Side chain swaps in a minibinder for a Morella rubra TF-B3 protein

The target is a TF-B3 domain-containing protein from Morella rubra, or possibly one domain of it: MAEAVNMNLAWGATEKVAGLADNRIYSLGLGHQCPRCLDTPNVKSGPEYLLLEKKLCDNDITESHGIYIRKEDEPKVPKANFPFFDESMQLKAMQFHRGDKYYLRGKGWKKFAREKMLDIGDTVKIFALRCQSCEEIRGCMIKAYKKVNALTFDVHG

The starting binder, 90 residues long: NSDDVYEGELWDAELVSLDGKHTKLAKALVTKVSDKEVELMPFFVDKNGRVIQQLKNLRIPKKSLVEENKILVTYKGIIFIMTFEKEDDN

Backbone model:
């Protein structure tokens, strides 16, 4: 009953959206391959899942395009595109770019750096997020680490 | 420009079924941009923005994202209008 009503309304609504760049109807499918993850993403991470680590330099802070990936770290970058999350599991607008030079780019980098008050000498680490059931990588987690100076408390108050 | 789209961008999305009875919140990560198409990694999210479900990557015309801001999709036998809004830079 509901599907028959939906089919009739679908035709009428399709006419109302006439003029779209594409009249196709796209099929949304599940993106993971583990049946145990169908309902809720169960991911894990930890120190052993570190993909790469970068001590921030001036260009990483002042440039608009993001963090340059050192040549020796390029093999550590996943070949597929994965979503990035912060420690609170909020999705971040950033992704690895793999060209002549690799970098982590996106408008989310500038927002993340501002939110964490990142500066030259601070470190970012990128960890794999893996499915607890099948161990496949499902995403990346970015974490920020303020540089560890003996007098950090005295400087900030 | 308003017509620009870049890899790594995150877009908000809302799915509303044609009969209005079903609504889903989503986000879409732009994973690839070409001359005429974009590739999106869509996610269903809850009302707090927490990711519920990652969906299979989807290739759509660039104009559908940046100009029309909507596409038609099917999910589990239901047709939705999926409407996009560029996530704020703030």
């Amino acid at each position: 009953m509901a599907e028959a009503v939906n089919m009739n309304l679908a035709w009428g609504a399709t006419e109302k959206v006439a003029g779209l760049a594409d009249n196709r109807i796209y099929s949304l499918g599940l993106g993971h391959q583990c049946p145990r993850c169908l309902d809720t993403p169960n991911v894990k991470s930890g120190p052993e899942y570190l993909l790469l680590e970068k001590k921030l330099c001036d260009n990483d802070i002042t440039e608009s395009h993001g963090i340059y990936i050192r040549k020796e770290d390029e093999p550590k970058v996943p070949k597929a595109n994965f979503p990035f999350f912060d420690e609170s599991m909020q999705l971040k607008a950033m992704q690895f770019h793999r060209g002549d030079k690799y970098y982590l780019r996106g408008k989310g980098w500038k927002k993340f750096a501002r939110e964490k008050m990142l500066d030259i000498g601070d470190t970012v680490k990128i960890f794999a997020l893996r499915c607890q059931s099948c161990e496949e990588i499902r995403g990346c987690m970015i974490k920020a680490y303020k540089k560890v100076n003996a007098l950090t408390f005295d400087v900030h108050g | 420009n308003s017509d620009d789209v870049y890899e790594g961008e995150l877009w908000d999305a809302e799915l509303v079924s044609l009969d209005g009875k079903h609504t889903k919140l989503a986000k879409a990560l732009v994973t690839k941009v070409s001359d005429k198409e974009v590739e999106l990694m869509p996610f269903f999210v809850d009302k707090n923005g927490r990711v519920i479900q990652q969906l299979k990557n989807l290739r759509i015309p660039k104009k559908s994202l940046v100009e029309e801001n909507k596409i038609l999709v099917t999910y589990k036998g239901i047709i939705f209008i999926m409407t996009f809004e560029k996530e704020d830079d703030n």

All structures and binding effects here are model predictions, not experimental findings.

Round 1 makes the swaps K56T+Y75F in the starting binder, our template. Loop residue K56 lies against target G29, sharing a backbone hydrogen bond, while strand residue Y75 rests on target L28. The pair is predicted to leave affinity about unchanged, so the template stays. T56 adds a hydrogen bond to the backbone of target G29, and F75 also reaches target L30, but binder E9 loses its salt bridge to target K107. Gains and losses may cancel.

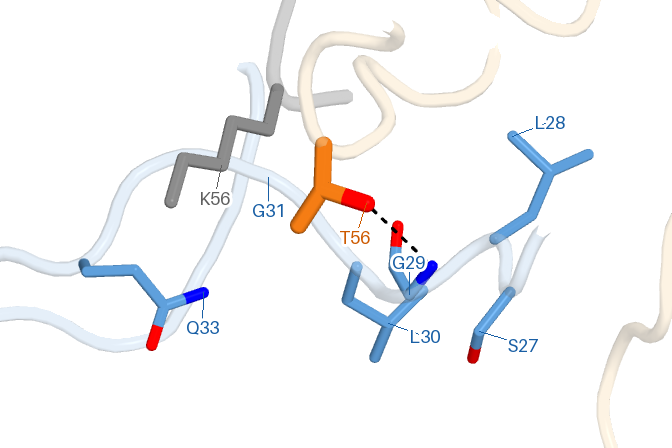
K56T near target L28, G29 and L30, with the old side chain gray, the new one orange and target residues blue. Only one of the repeated predictions is pictured each time, with dashes for its possible hydrogen bonds; the description keeps to bonds found in a majority of the models.

Round 2 tries L10W+N90K. L10, on the first strand, sits against target L91 and A93, and N90 at the tail grazes target K111. The affinity prediction goes down, and the pair is dropped. W10 extends to target P83, K90 remains peripheral, and the E9 salt bridge disappears. Tryptophan may be too bulky here, though the second swap clouds the comparison.

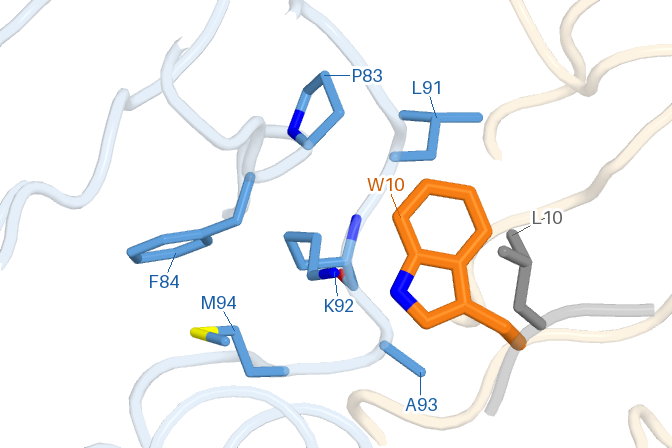
L10W beside target P83, L91 and A93.

Round 3 is E9R+I52V. E9 pairs with target K107, while I52 only brushes target D39, T40 and P41. This variant probably binds about as strongly in the model, and the template stands. Neither new side chain holds a steady contact. The salt bridge seems dispensable, although new contacts elsewhere could be compensating.

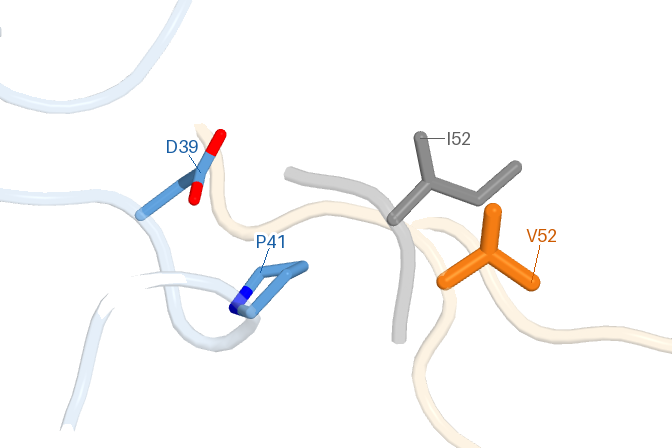
I52V near target D39 and P41.

Round 4 tests S64K, at a helix position that skims target D22. The swap is expected to leave affinity much as it was and is not kept. K64 forms a salt bridge with target D22 and leans on target Y26. Exposed charge pairs often barely repay the water they displace, which may apply here.

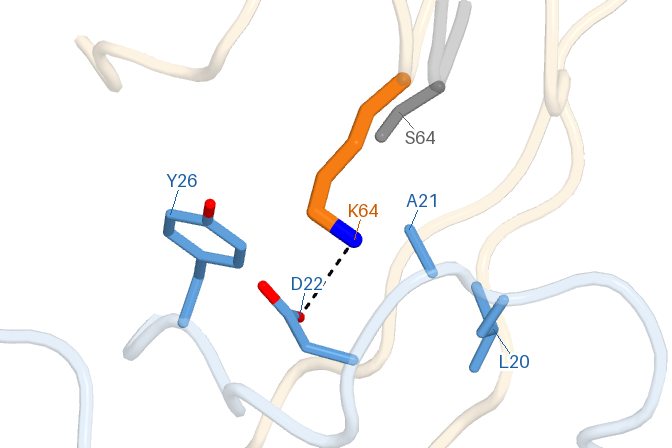
S64K with target D22 and Y26.

Round 5 combines F44V+G77R. Strand residue F44 has a glancing contact with target L28, and loop residue G77 has no lasting partner. Predicted affinity is flat, so the template is unchanged. Neither replacement engages the target, though the pose shifts and binder Q54 moves its backbone hydrogen bond from target G31 to G29. Both positions appear marginal.

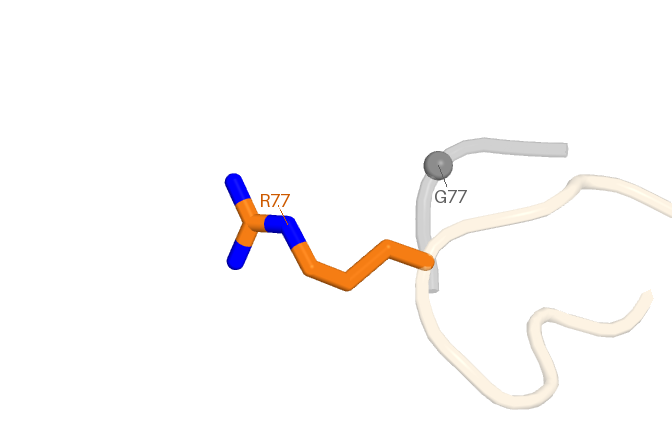
G77R, with the old binder laid onto the new pose and no target residue close enough to draw.

Round 6 brings D3N+T74L. D3 has no regular contact, whereas T74 rests on target I25 and makes backbone hydrogen bonds with target Y26 and L28. The variant is predicted to bind about as strongly and is set aside. N3 stays unengaged, and L74 loses the side chain contact but keeps the hydrogen bonds, suggesting that strand pairing is what matters at 74.

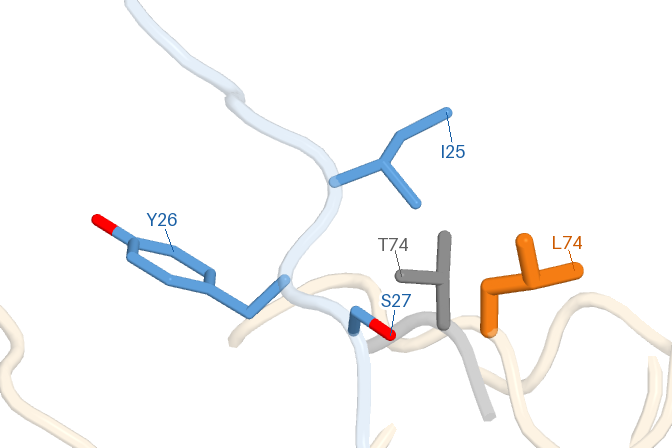
T74L alongside target I25, Y26 and S27.

Round 7 introduces Q53R+K63F. Strand residue Q53 lies on target L30, and helix residue K63 has no stable contact. The pair boosts predicted affinity and becomes the template. R53 still covers target L30 and adds a salt bridge to target D39, while F63 settles on target A21. Nearby, binder V51 gains a backbone hydrogen bond with target M89, and binder F43 reaches target F85. Either the charge pairing or the added nonpolar contact could be responsible.

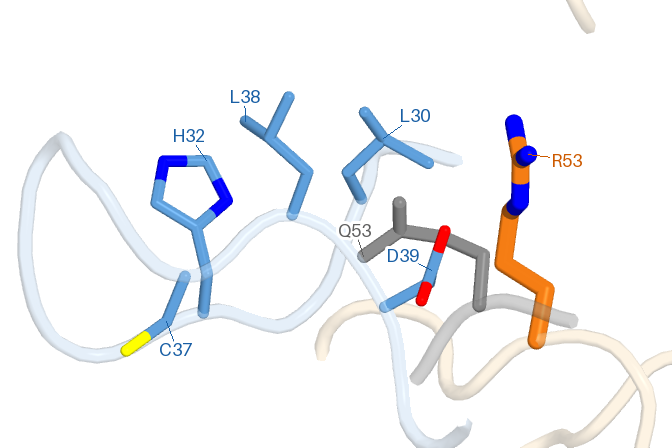
Q53R with target L30 and D39.

Round 8 changes one loop residue, V51T. Besides its backbone bond to target M89, the valine nestles against target F85. The affinity prediction goes up, and T51 joins the template. Threonine keeps both contacts and adds a hydrogen bond to the backbone of target M89. It has nearly valine's shape, so it likely fills the same space while its hydroxyl secures the loop.

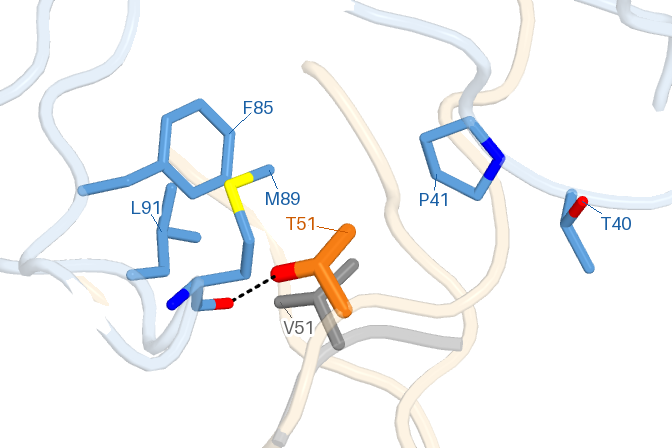
V51T next to target F85 and M89.

Round 9 tries G8A+F43K. The backbone of G8 hydrogen bonds to target Q95, and F43, on the third strand, covers target P83, F85 and L91. The variant is predicted to bind far less strongly and is discarded. The model cannot place it with confidence, leaving no contacts to read. Putting a charge against that hydrophobic patch is a plausible cause, but alanine could also disturb a backbone that needs glycine.

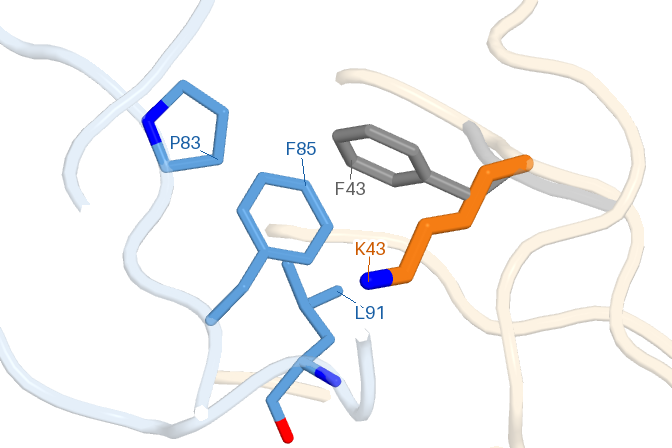
F43K near target P83, F85 and L91, with the variant laid onto the earlier design's pose.

Round 10 is M41S+I52M. M41 lies against target P83, and I52 just reaches target D39 and T40. Together they weaken predicted affinity, so neither is kept. S41 loses the proline contact, and M52 only grazes target T40. Since 52 tolerated valine earlier, lost nonpolar cover at 41 is the likelier explanation, though it is not tested alone.

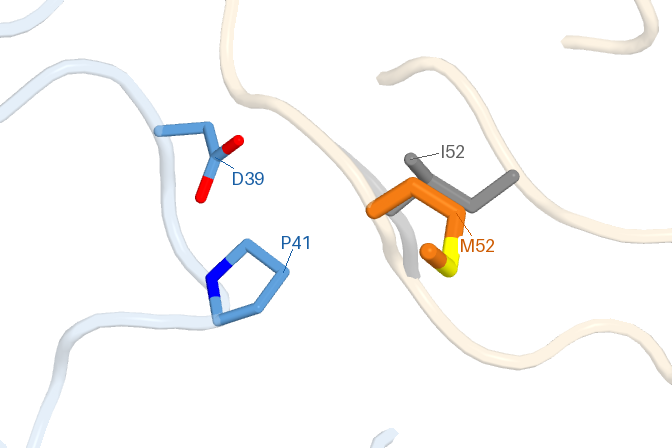
I52M near target D39 and P41.

Round 11 pairs L10I+Y75F. In this template L10 touches target L91, K92 and A93, and Y75 touches target L28. Predicted affinity rises, and both swaps enter the template. I10 keeps the same partners, F75 adds target L30, and binder Q54 gains a hydrogen bond to target R138. Isoleucine favors strands, and phenylalanine suits a pair of leucines. Y75F brought no net gain in round 1, but with a different partner and template, so the credit remains unassigned.

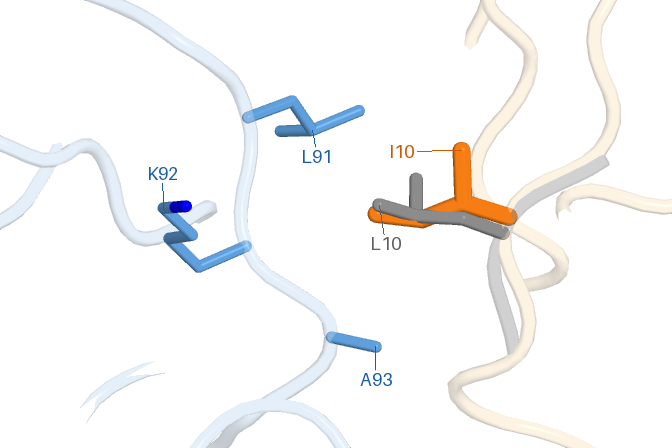
L10I against target L91, K92 and A93.

Round 12 tests T74K. The threonine now touches target I25 and S27 while pairing with the target backbone. The variant probably binds about as strongly, by prediction, and T74 stays. Like leucine before it, lysine gives up the side chain contacts and preserves the hydrogen bonds to target Y26 and L28, again pointing to the backbone.

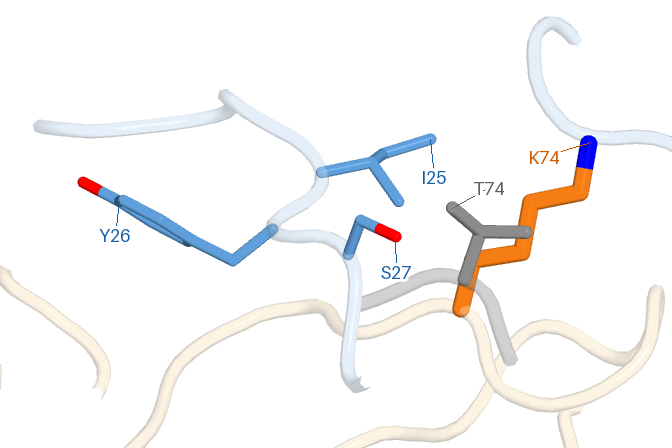
T74K alongside target I25, Y26 and S27.

Round 13 makes E7V+K56T. Loop residue E7 has no steady partner, and K56 still sits on target G29. The pair has little effect on predicted affinity and is not adopted. V7 brushes target Q95, and T56 repeats its extra hydrogen bond to target G29, while binder Q54 lets go of target R138. As in round 1, the added bond yields no net benefit.

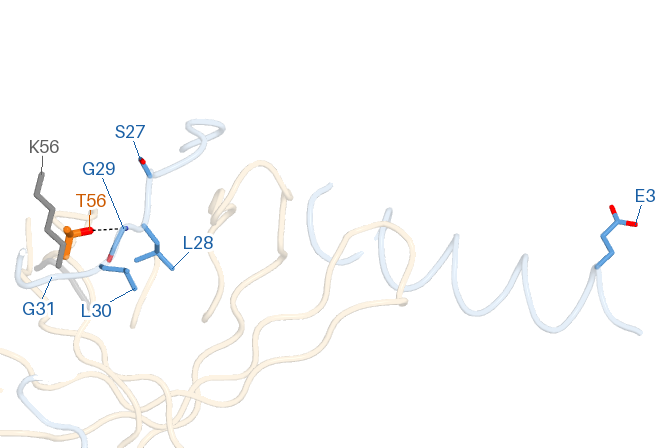
K56T near target L28, G29 and L30.

Round 14 tries T51I. The threonine rests on target F85 and bonds to the target M89 backbone through both its side chain and its main chain. Predicted affinity falls sharply, so T51 remains. I51 loses those bonds and only skims target L38, F85 and L91, while binder F43, N48 and R50 also lose contacts. Valine held the backbone bond without a hydroxyl, so isoleucine's extra bulk probably pushes the loop out of place.

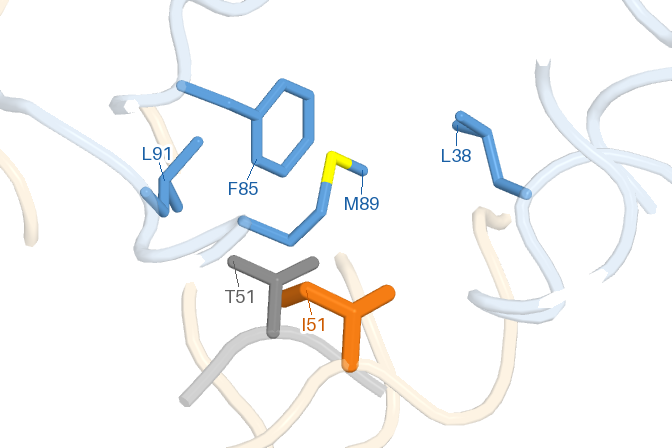
T51I among target L38, F85, M89 and L91.

Round 15 is Q54R+L58Y, both on strands. Q54 hydrogen bonds to target R138 and the backbone of target G31, and L58 lies against target Y26. The variant is expected to bind much less strongly, and the template is retained. No reliable pose emerges. R54 might repel target R138, or Y58 might crowd target Y26, and the two cannot be separated.

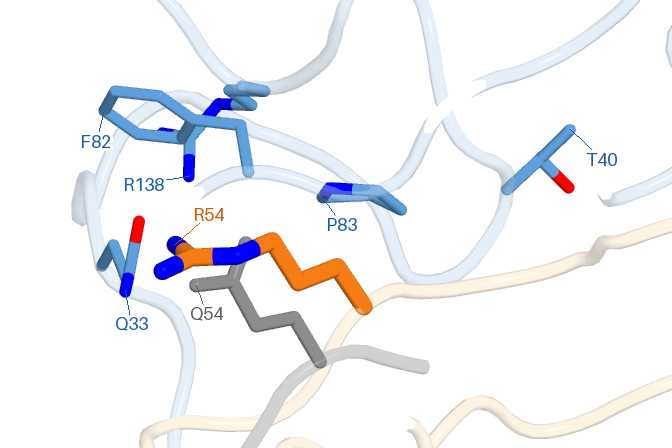
Q54R with target Q33, T40 and R138.

The best design is the round 11 template, carrying L10I+V51T+Q53R+K63F+Y75F. It has a confidently modelled interface and far better predicted binding than the start.

Its sequence: NSDDVYEGEIWDAELVSLDGKHTKLAKALVTKVSDKEVELMPFFVDKNGRTIRQLKNLRIPKFSLVEENKILVTFKGIIFIMTFEKEDDN

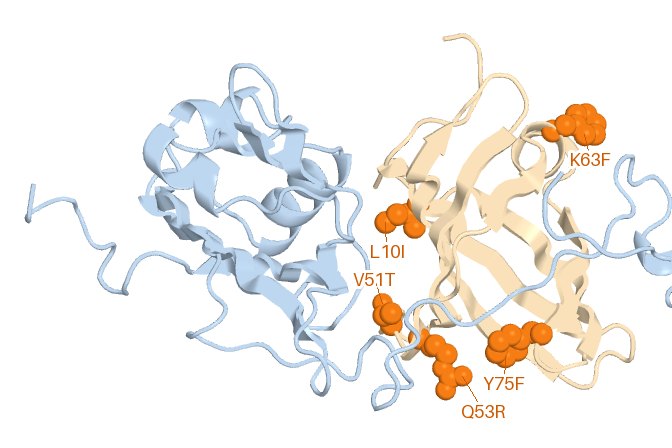
The final complex, with the target pale blue, the binder pale orange and side chains that differ from the start as orange spheres.

For this target, the predictions favor a binder that pairs backbones along one stretch and covers the nonpolar surfaces nearby. Binder L72 and T74 hydrogen bond to target Y26 and L28, with latitude in the side chain at 74, and binder Q54 and K56 continue the pairing at target G31 and G29. Binder L58, I60, I71, V73 and F75 supply hydrophobic cover for target Y26, L28 and L30. On the patch around target P83, F85 and L91, the favored binder residues are a compact aliphatic at 10, methionine at 41 and phenylalanine at 43.

The clearest preference is at binder 51, for a small side chain whose hydroxyl reaches the backbone of target M89. R53 and F63 are favored as a pair, although the salt bridge to target D39 is not a steady feature of the final model. Avoid extra bulk at 51, and be wary of these binder swaps, each seen only within an unfavorable pair: tryptophan at 10, alanine at 8, polar residues at 41 or 43, arginine at 54 and tyrosine at 58. An added salt bridge or hydrogen bond at the rim does not by itself promise better predicted binding.